Mutating a nanobody against ParE

The target is the plasmid stabilization system protein ParE, from an unclassified Imperialibacter.

Target sequence: MTFEVVIKPDAERDISESAIWYEKKVTGLGRDFLDALETMFLRLETRPLIYQPRYKLVRMAKLKRFPFCVHFTIEKEKIIVHAVLHTKKSPRIWLKRQK

Starting nanobody, numbered sequentially along the chain: QVQLQESGGGLVQPGGSLRLSCAASGSISRALLEGWYRQPPGKQREWVATIFSNGGPLYADSVKGRFAISRDNAKNTVYLQMNDLKPEDTAVYYCNALAGGRRSWGQGTQVTVSS

Modelled complex:
């Protein structure tokens, strides 16, 4: 069984802003960040349940080489990506997005 | 389900220009990012340029100042304007997009820069 990854507009913005920031720091690093995200999304498509719910059914998956977490929920056969945030960011940021 | 089709490749002399197009079709949700890669003869594919849905473009150092990526959302098309072409720009150029958590790739278009 595979899940469909759906990236919400706020999460798209998170990804774009972080990738741009990394690329401005070091040429190629923004691309590496996007590659790490693609790898994570592919993993979520097949094994999302290994990431247990943390808060209000939201699950968190940390990227391997970057201090960022993908915040997502599972709705039937869909992985809803709500945020991609630095690991030091408060979970309350994405709660504000739900309102 | 997203299909990408490149066009605009060809043979050009050094110093010349080409404009590549990447048209998206099929079941389209909004692509997260779109970009260009190239594979020179006998070498691995390398990144060229990326355009974000809400941000400015990014370029590899080897093409910065010579190439310009742009997007026409109404036509679901991304363009790569290539100026001041050099023999080392000879490659098959591929576009891609990240949609639904997956990268989709086009079939490639050949660019040959030769005197």
């Amino acid at each position: 069984m595979t899940f469909e990854v759906v990236i919400k507009p706020d999460a798209e913005r998170d990804i774009s802003e972080s990738a741009i920031w990394y690329e401005k720091k070091v040429t190629g690093l923004g691309r590496d960040f996007l590659d790490a995200l693609e790898t994570m999304f592919l993993r979520l498509e097949t094994r999302p349940l290994i990431y247990q719910p943390r808060y209000k059914l939201v699950r968190m998956a940390k990227l391997k080489r970057f201090p960022f977490c993908v915040h997502f929920t599972i709705e039937k056969e869909k992985i809803i990506v709500h945020a991609v945030l630095h690991t030091k960011k408060s979970p309350r940021i994405w709660l504000k997005r739900q309102k | 389900q997203v299909q990408l089709q490149e066009s605009g490749g060809g043979l050009v002399q050094p110093g010349g220009s080409l404009r590549l197009s990447c048209a998206a079709s099929g079941s389209i949700s909004r692509a997260l990012l779109e970009g260009w890669y190239r594979q020179p003869p006998g070498k691995q594919r390398e990144w060229v340029a990326t355009i974000f849905s809400n941000g400015g473009p990014l370029y590899a150092d080897s093409v910065k100042g010579r190439f310009a990526i742009s997007r026409d959302n109404a036509k679901n098309t991304v363009y790569l304007q290539m100026n001041d072409l050099k023999p080392e720009d000879t490659a098959v150029y591929y576009c891609n997009a990240l949609a639904g958590g997956r990268r989709s790739w086009g079939q490639g278009t050949q660019v040959t820069v030769s005197s």

All structures and binding effects here, however plausible, are computed rather than measured.

Trial 1 is N54T/L58Y/R103H, and predicted affinity falls. In the starting binder, CDR2 residues N54 and L58 engage target S16 and E23, while R103 in CDR3 forms salt bridges with target D35 and E38. Histidine is shorter and mostly neutral, so losing those bridges is a plausible cost, but the variant's pose is too uncertain to confirm it.

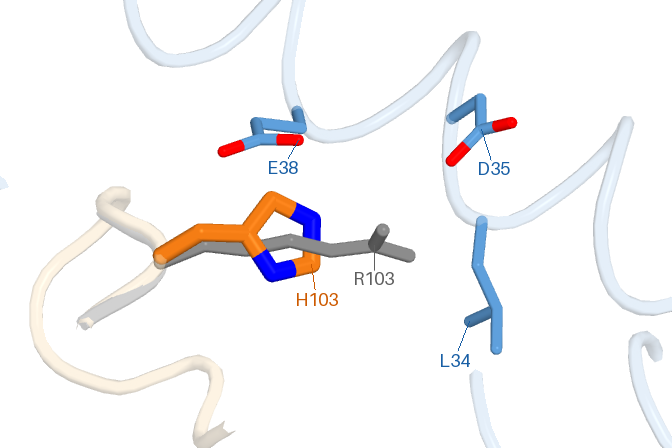
R103H is overlaid on the earlier pose near target L34, D35 and E38, with the old side chain gray, the new one orange and target residues blue. In every panel, a dashed line is a polar contact in that particular model; the text goes by what most predictions agree on, which may be fewer bonds.

With R30N/R102N/R103A in trial 2, the modelled interaction gets weaker. These arginines, one in CDR1 and two in CDR3, pair with target E12, E45 and D35/E38 respectively. No reliable pose emerges, though removing three positive charges from opposite acidic residues is a likely explanation.

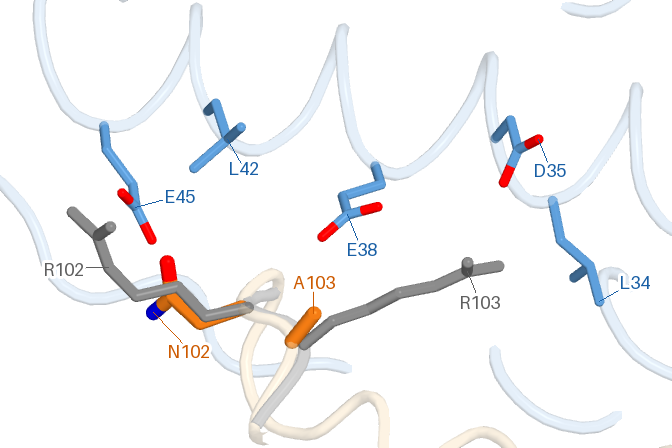
R103A and R102N are overlaid on the earlier pose beside target D35, E38 and E45.

Trial 3 tests L33W alone, and predicted affinity rises. The CDR1 leucine touches only target L34, whereas tryptophan spans I15, L34 and E38 and hydrogen bonds to E38. Its broad ring seems to fill nonpolar space between two target helices while offering an NH to the acid. Binder Y37 also gains a hydrogen bond to target R31, although binder R103 now sits near that like charge. This becomes the running best.

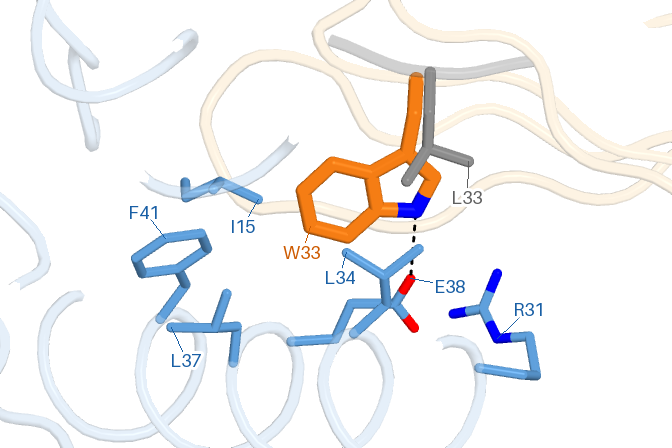
L33W is shown among target I15, L34, L37 and E38.

Predicted affinity falls sharply in trial 4, W33Q/Y59T/L98H. Binder Y59 only grazes target E23, but W33 covers the patch between the helices and L98 in CDR3 rests against target E38 and F41. Polar replacements at both probably sacrifice nonpolar burial, though the model cannot place the variant with confidence.

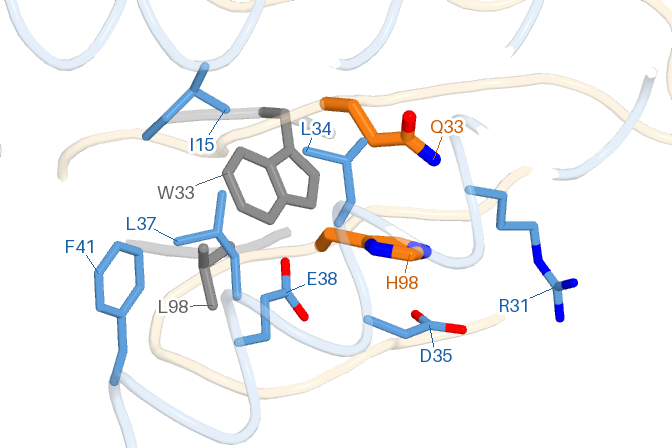
W33Q and L98H are shown near target I15, L34, E38 and F41.

Trial 5, L32Y/F52Y/R103S, makes the modelled interaction much weaker. Binder L32 lies against target I7 and E12, and F52 in CDR2 against S16, A19 and L34. Tyrosines add bulk and hydroxyls at these sites, while serine gives up the charge at 103. Without a dependable pose, the blame cannot be divided.

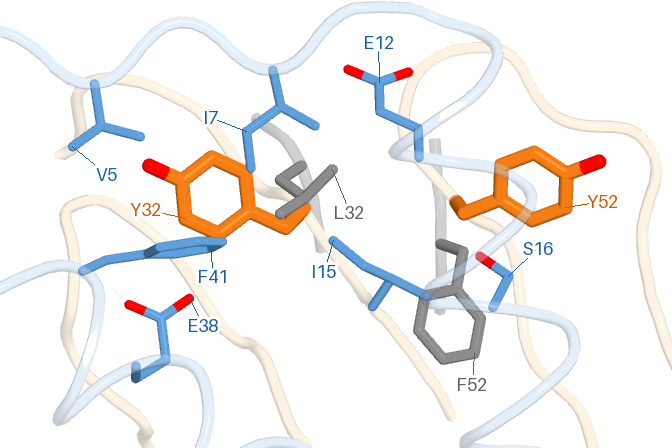
L32Y and F52Y are shown with target I7, E12, I15 and S16.

In trial 6, the single mutation G100M lowers predicted affinity. This CDR3 glycine just brushes target V5 and E45. A long side chain may crowd the site or alter the loop's shape, but the pose is too doubtful to tell.

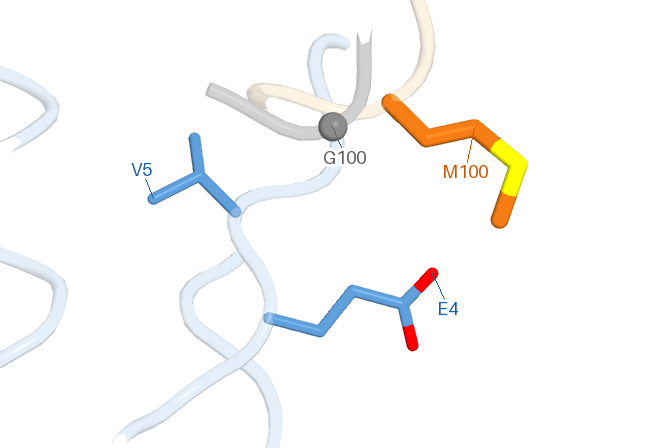
G100M is shown beside target E4 and V5.

W33H/F52G/S53V follows in trial 7, and the modelled interaction gets far weaker. It shrinks the ring at 33, deletes the side chain at 52 and removes the hydroxyl that bonds binder S53 to target E12. The binding mode is unresolved, but both sides of the contact with target L34 are presumably hollowed out.

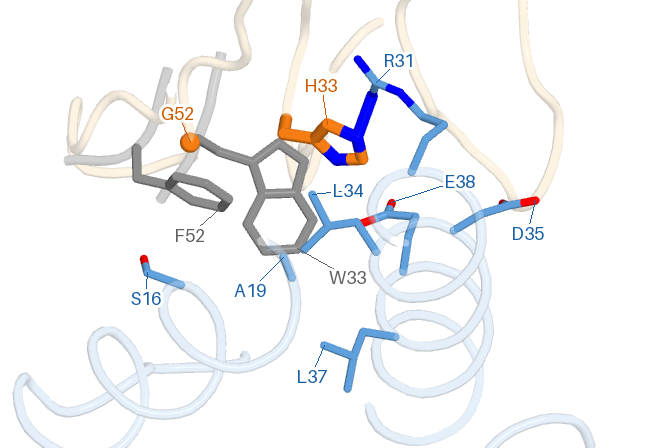
W33H and F52G are shown around target A19, L34 and E38.

For trial 8, R30E/N54F/L58E, predicted affinity falls. The new glutamates replace residues facing target E12 and E23, which invites repulsion, and phenylalanine cannot keep the hydrogen bond from binder N54 to target S16. This reasoning rests on the old contacts, since the new pose is unreliable.

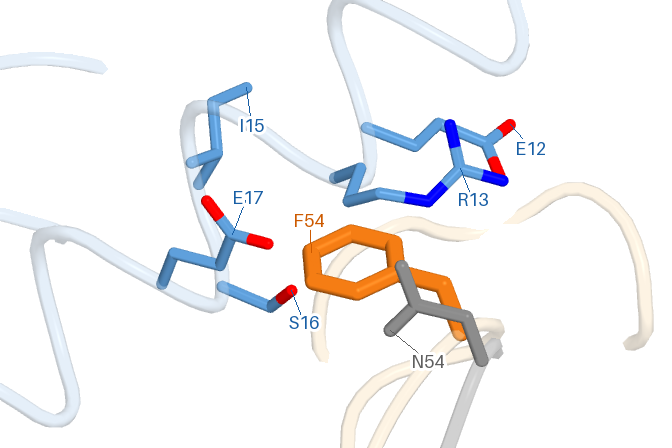
N54F is overlaid on the earlier pose near target E12, R13 and S16.

Trial 9 brings R30N/W33K/Y59K and a large drop in predicted affinity. Lysine at 33 could in principle pair with target E38, but it offers no ring to cover I15 and L34. The binder's bridge to target E12 is given up too, and no convincing pose results.

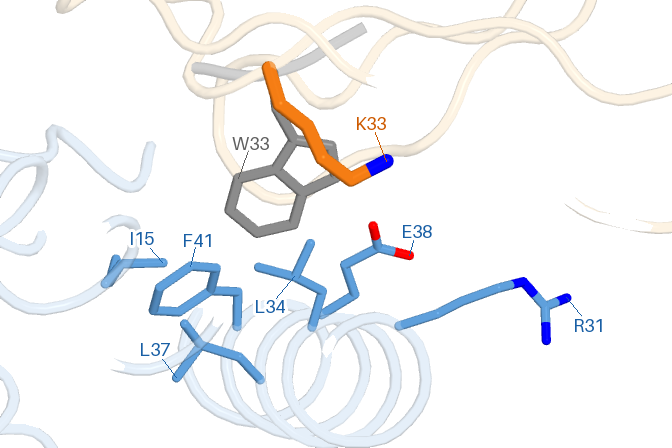
W33K is shown with target I15, L34 and E38.

The modelled interaction gets much stronger with F52L/G100S/R102K in trial 10. Binder L52 keeps the phenylalanine's contacts with target S16, A19 and L34 and adds I20. S100 touches the target only lightly, and K102 preserves the salt bridge to E45. Neighboring binder residues S53 and N54 gain contacts with target S16, although W33 loses its hold on E38. Leucine may let CDR2 settle better against the helix, but no mutation is isolated. All three enter the running best.

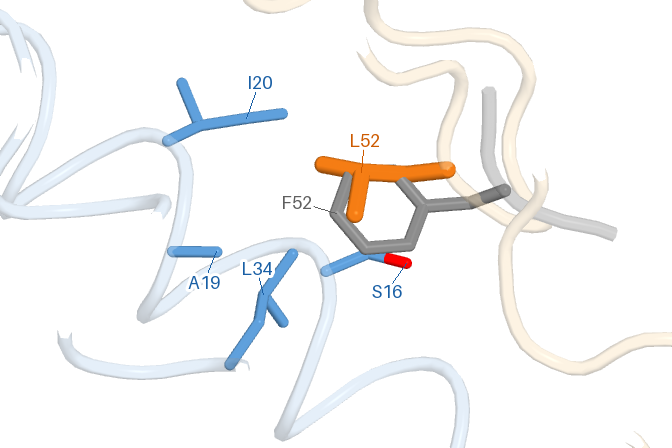
F52L is shown against target S16, A19, I20 and L34.

In trial 11, L52R/L98Y/R103G, predicted affinity falls steeply. It puts a charge into the largely nonpolar site at 52, a bulkier ring where L98 meets target F41, and nothing where R103 meets D35 and E38. Any of these could hurt, and the pose is too uncertain to single one out.

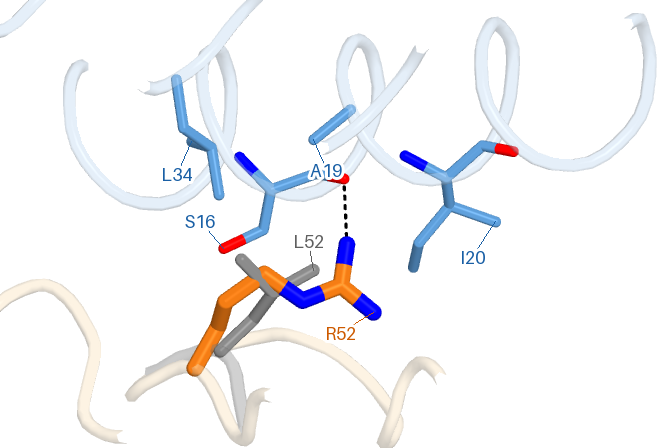
L52R is shown facing target S16, A19, I20 and L34.

Trial 12, R30S/E34M/R103K, leaves predicted affinity essentially unchanged. Binder S30 loses the bridge to target E12, and binder position 34 makes no lasting contact either way. K103 keeps the bridge to target E38, drops D35 and no longer sits close to R31, while binder W33 regains E38 and adds L37. Gains and losses may cancel, and the running best stays.

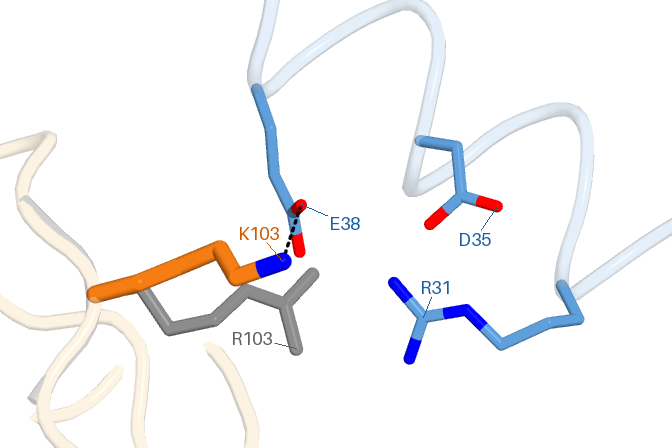
R103K is shown with target R31, D35 and E38.

With L58M/G101A/R103K in trial 13, the modelled interaction gets stronger. Flexible M58 extends the leucine's contact with target E23 to A19 and G30. In CDR3, A101 turns a glancing approach into real contact with target V5 and F41. K103 and W33 behave as in trial 12, which suggests that the added nonpolar contacts, or keeping binder R30, make the difference. This is the new running best.

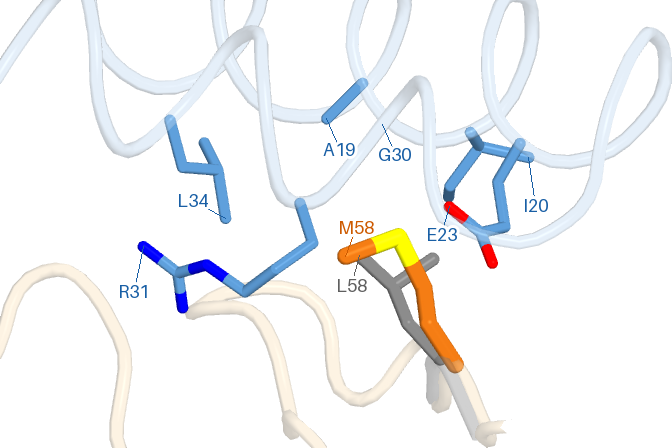
L58M is shown near target A19, E23 and G30.

Trial 14 is L32H/W33M/L98R, and predicted affinity falls a long way. Binder H32 hydrogen bonds to target E12 but leaves I7, and M33 holds none of the tryptophan's contacts. R98 bridges to target E38 but abandons F41 and approaches the positive R31. Binder K102 also loses its bridge to target E45. The new polar pairings apparently cannot repay these losses.

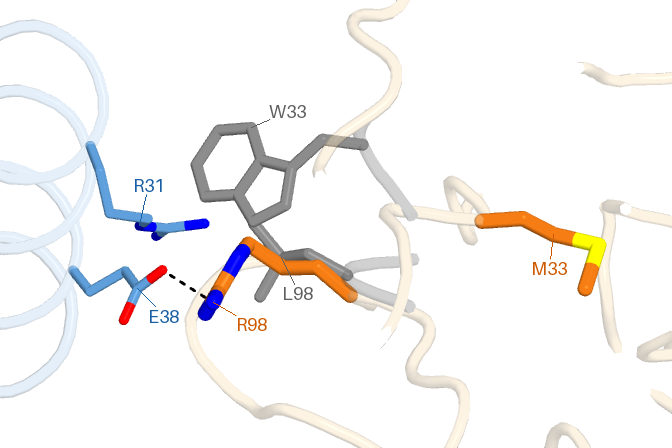
W33M and L98R are shown near target R31 and E38, with the old binder overlaid on the new pose.

The modelled interaction holds about steady in trial 15, N54L/P57T/L98I. Binder L54 gains contact with target R13 and S16, and T57 skims I20. I98 loses target F41, but binder L32 picks it up. This looks like an even exchange, and the mutations are not kept.

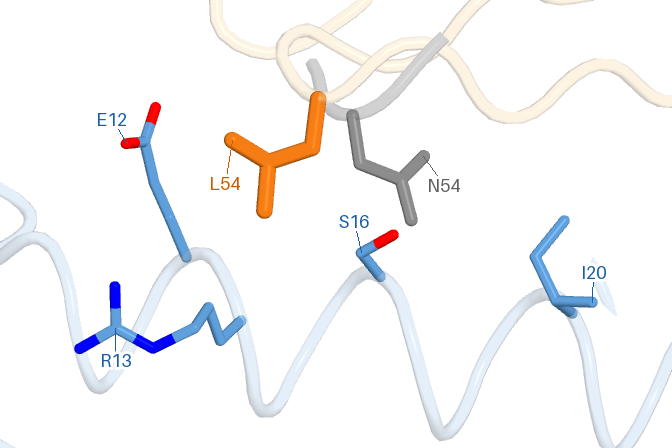
N54L is shown beside target R13 and S16.

In trial 16, L32F/L98S/S100T, predicted affinity falls. Binder F32 touches the same target residues as leucine, I7 and E12, and T100 leans on V5. S98 trades nonpolar contact with target E38 and F41 for a hydrogen bond to E38, and binder K102 loses its bridge to E45. Those two losses are the likeliest causes.

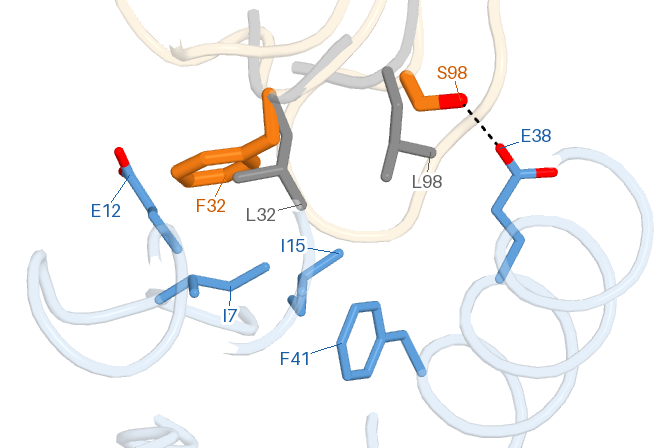
L32F and L98S are shown with target I7, E12, E38 and F41.

The best design overall comes from trial 13 and carries L33W/F52L/L58M/G100S/G101A/R102K/R103K. Its modelled interface is confident, and its predicted affinity is far above the start's.

Final sequence: QVQLQESGGGLVQPGGSLRLSCAASGSISRALWEGWYRQPPGKQREWVATILSNGGPMYADSVKGRFAISRDNAKNTVYLQMNDLKPEDTAVYYCNALASAKKSWGQGTQVTVSS

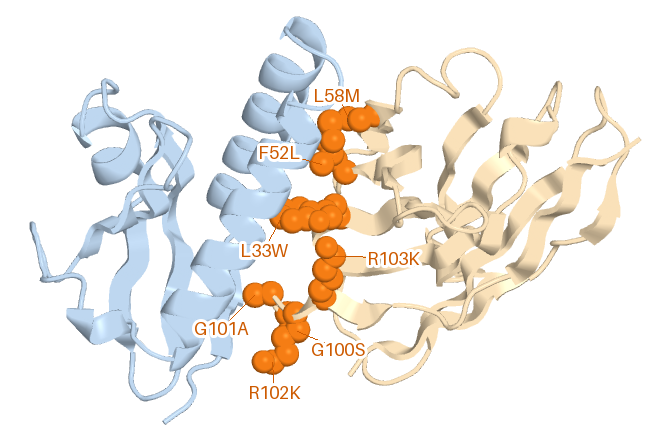
The final complex shows the target in pale blue, the binder in pale orange and the mutated side chains as orange spheres.

Against ParE, the predictions favor a nonpolar core with positive charges at its edge. The clearest preference is tryptophan at binder position 33, covering target I15, L34 and L37 and bonding to E38. Around it, the best design uses L52 and M58 along the helix bearing target A19 and E23, L32 against I7, and L98 and A101 against F41. Isoleucine at 98 appears tolerable. Lysines at 102 and 103 pair with target E45 and E38, and position 100 seems best kept small.

The predictions disfavor methionine at 100. They also argue against replacing W33, putting polar residues at 52 or 98, or removing the positive charge at 103, although those mutations are only tested in combination with others.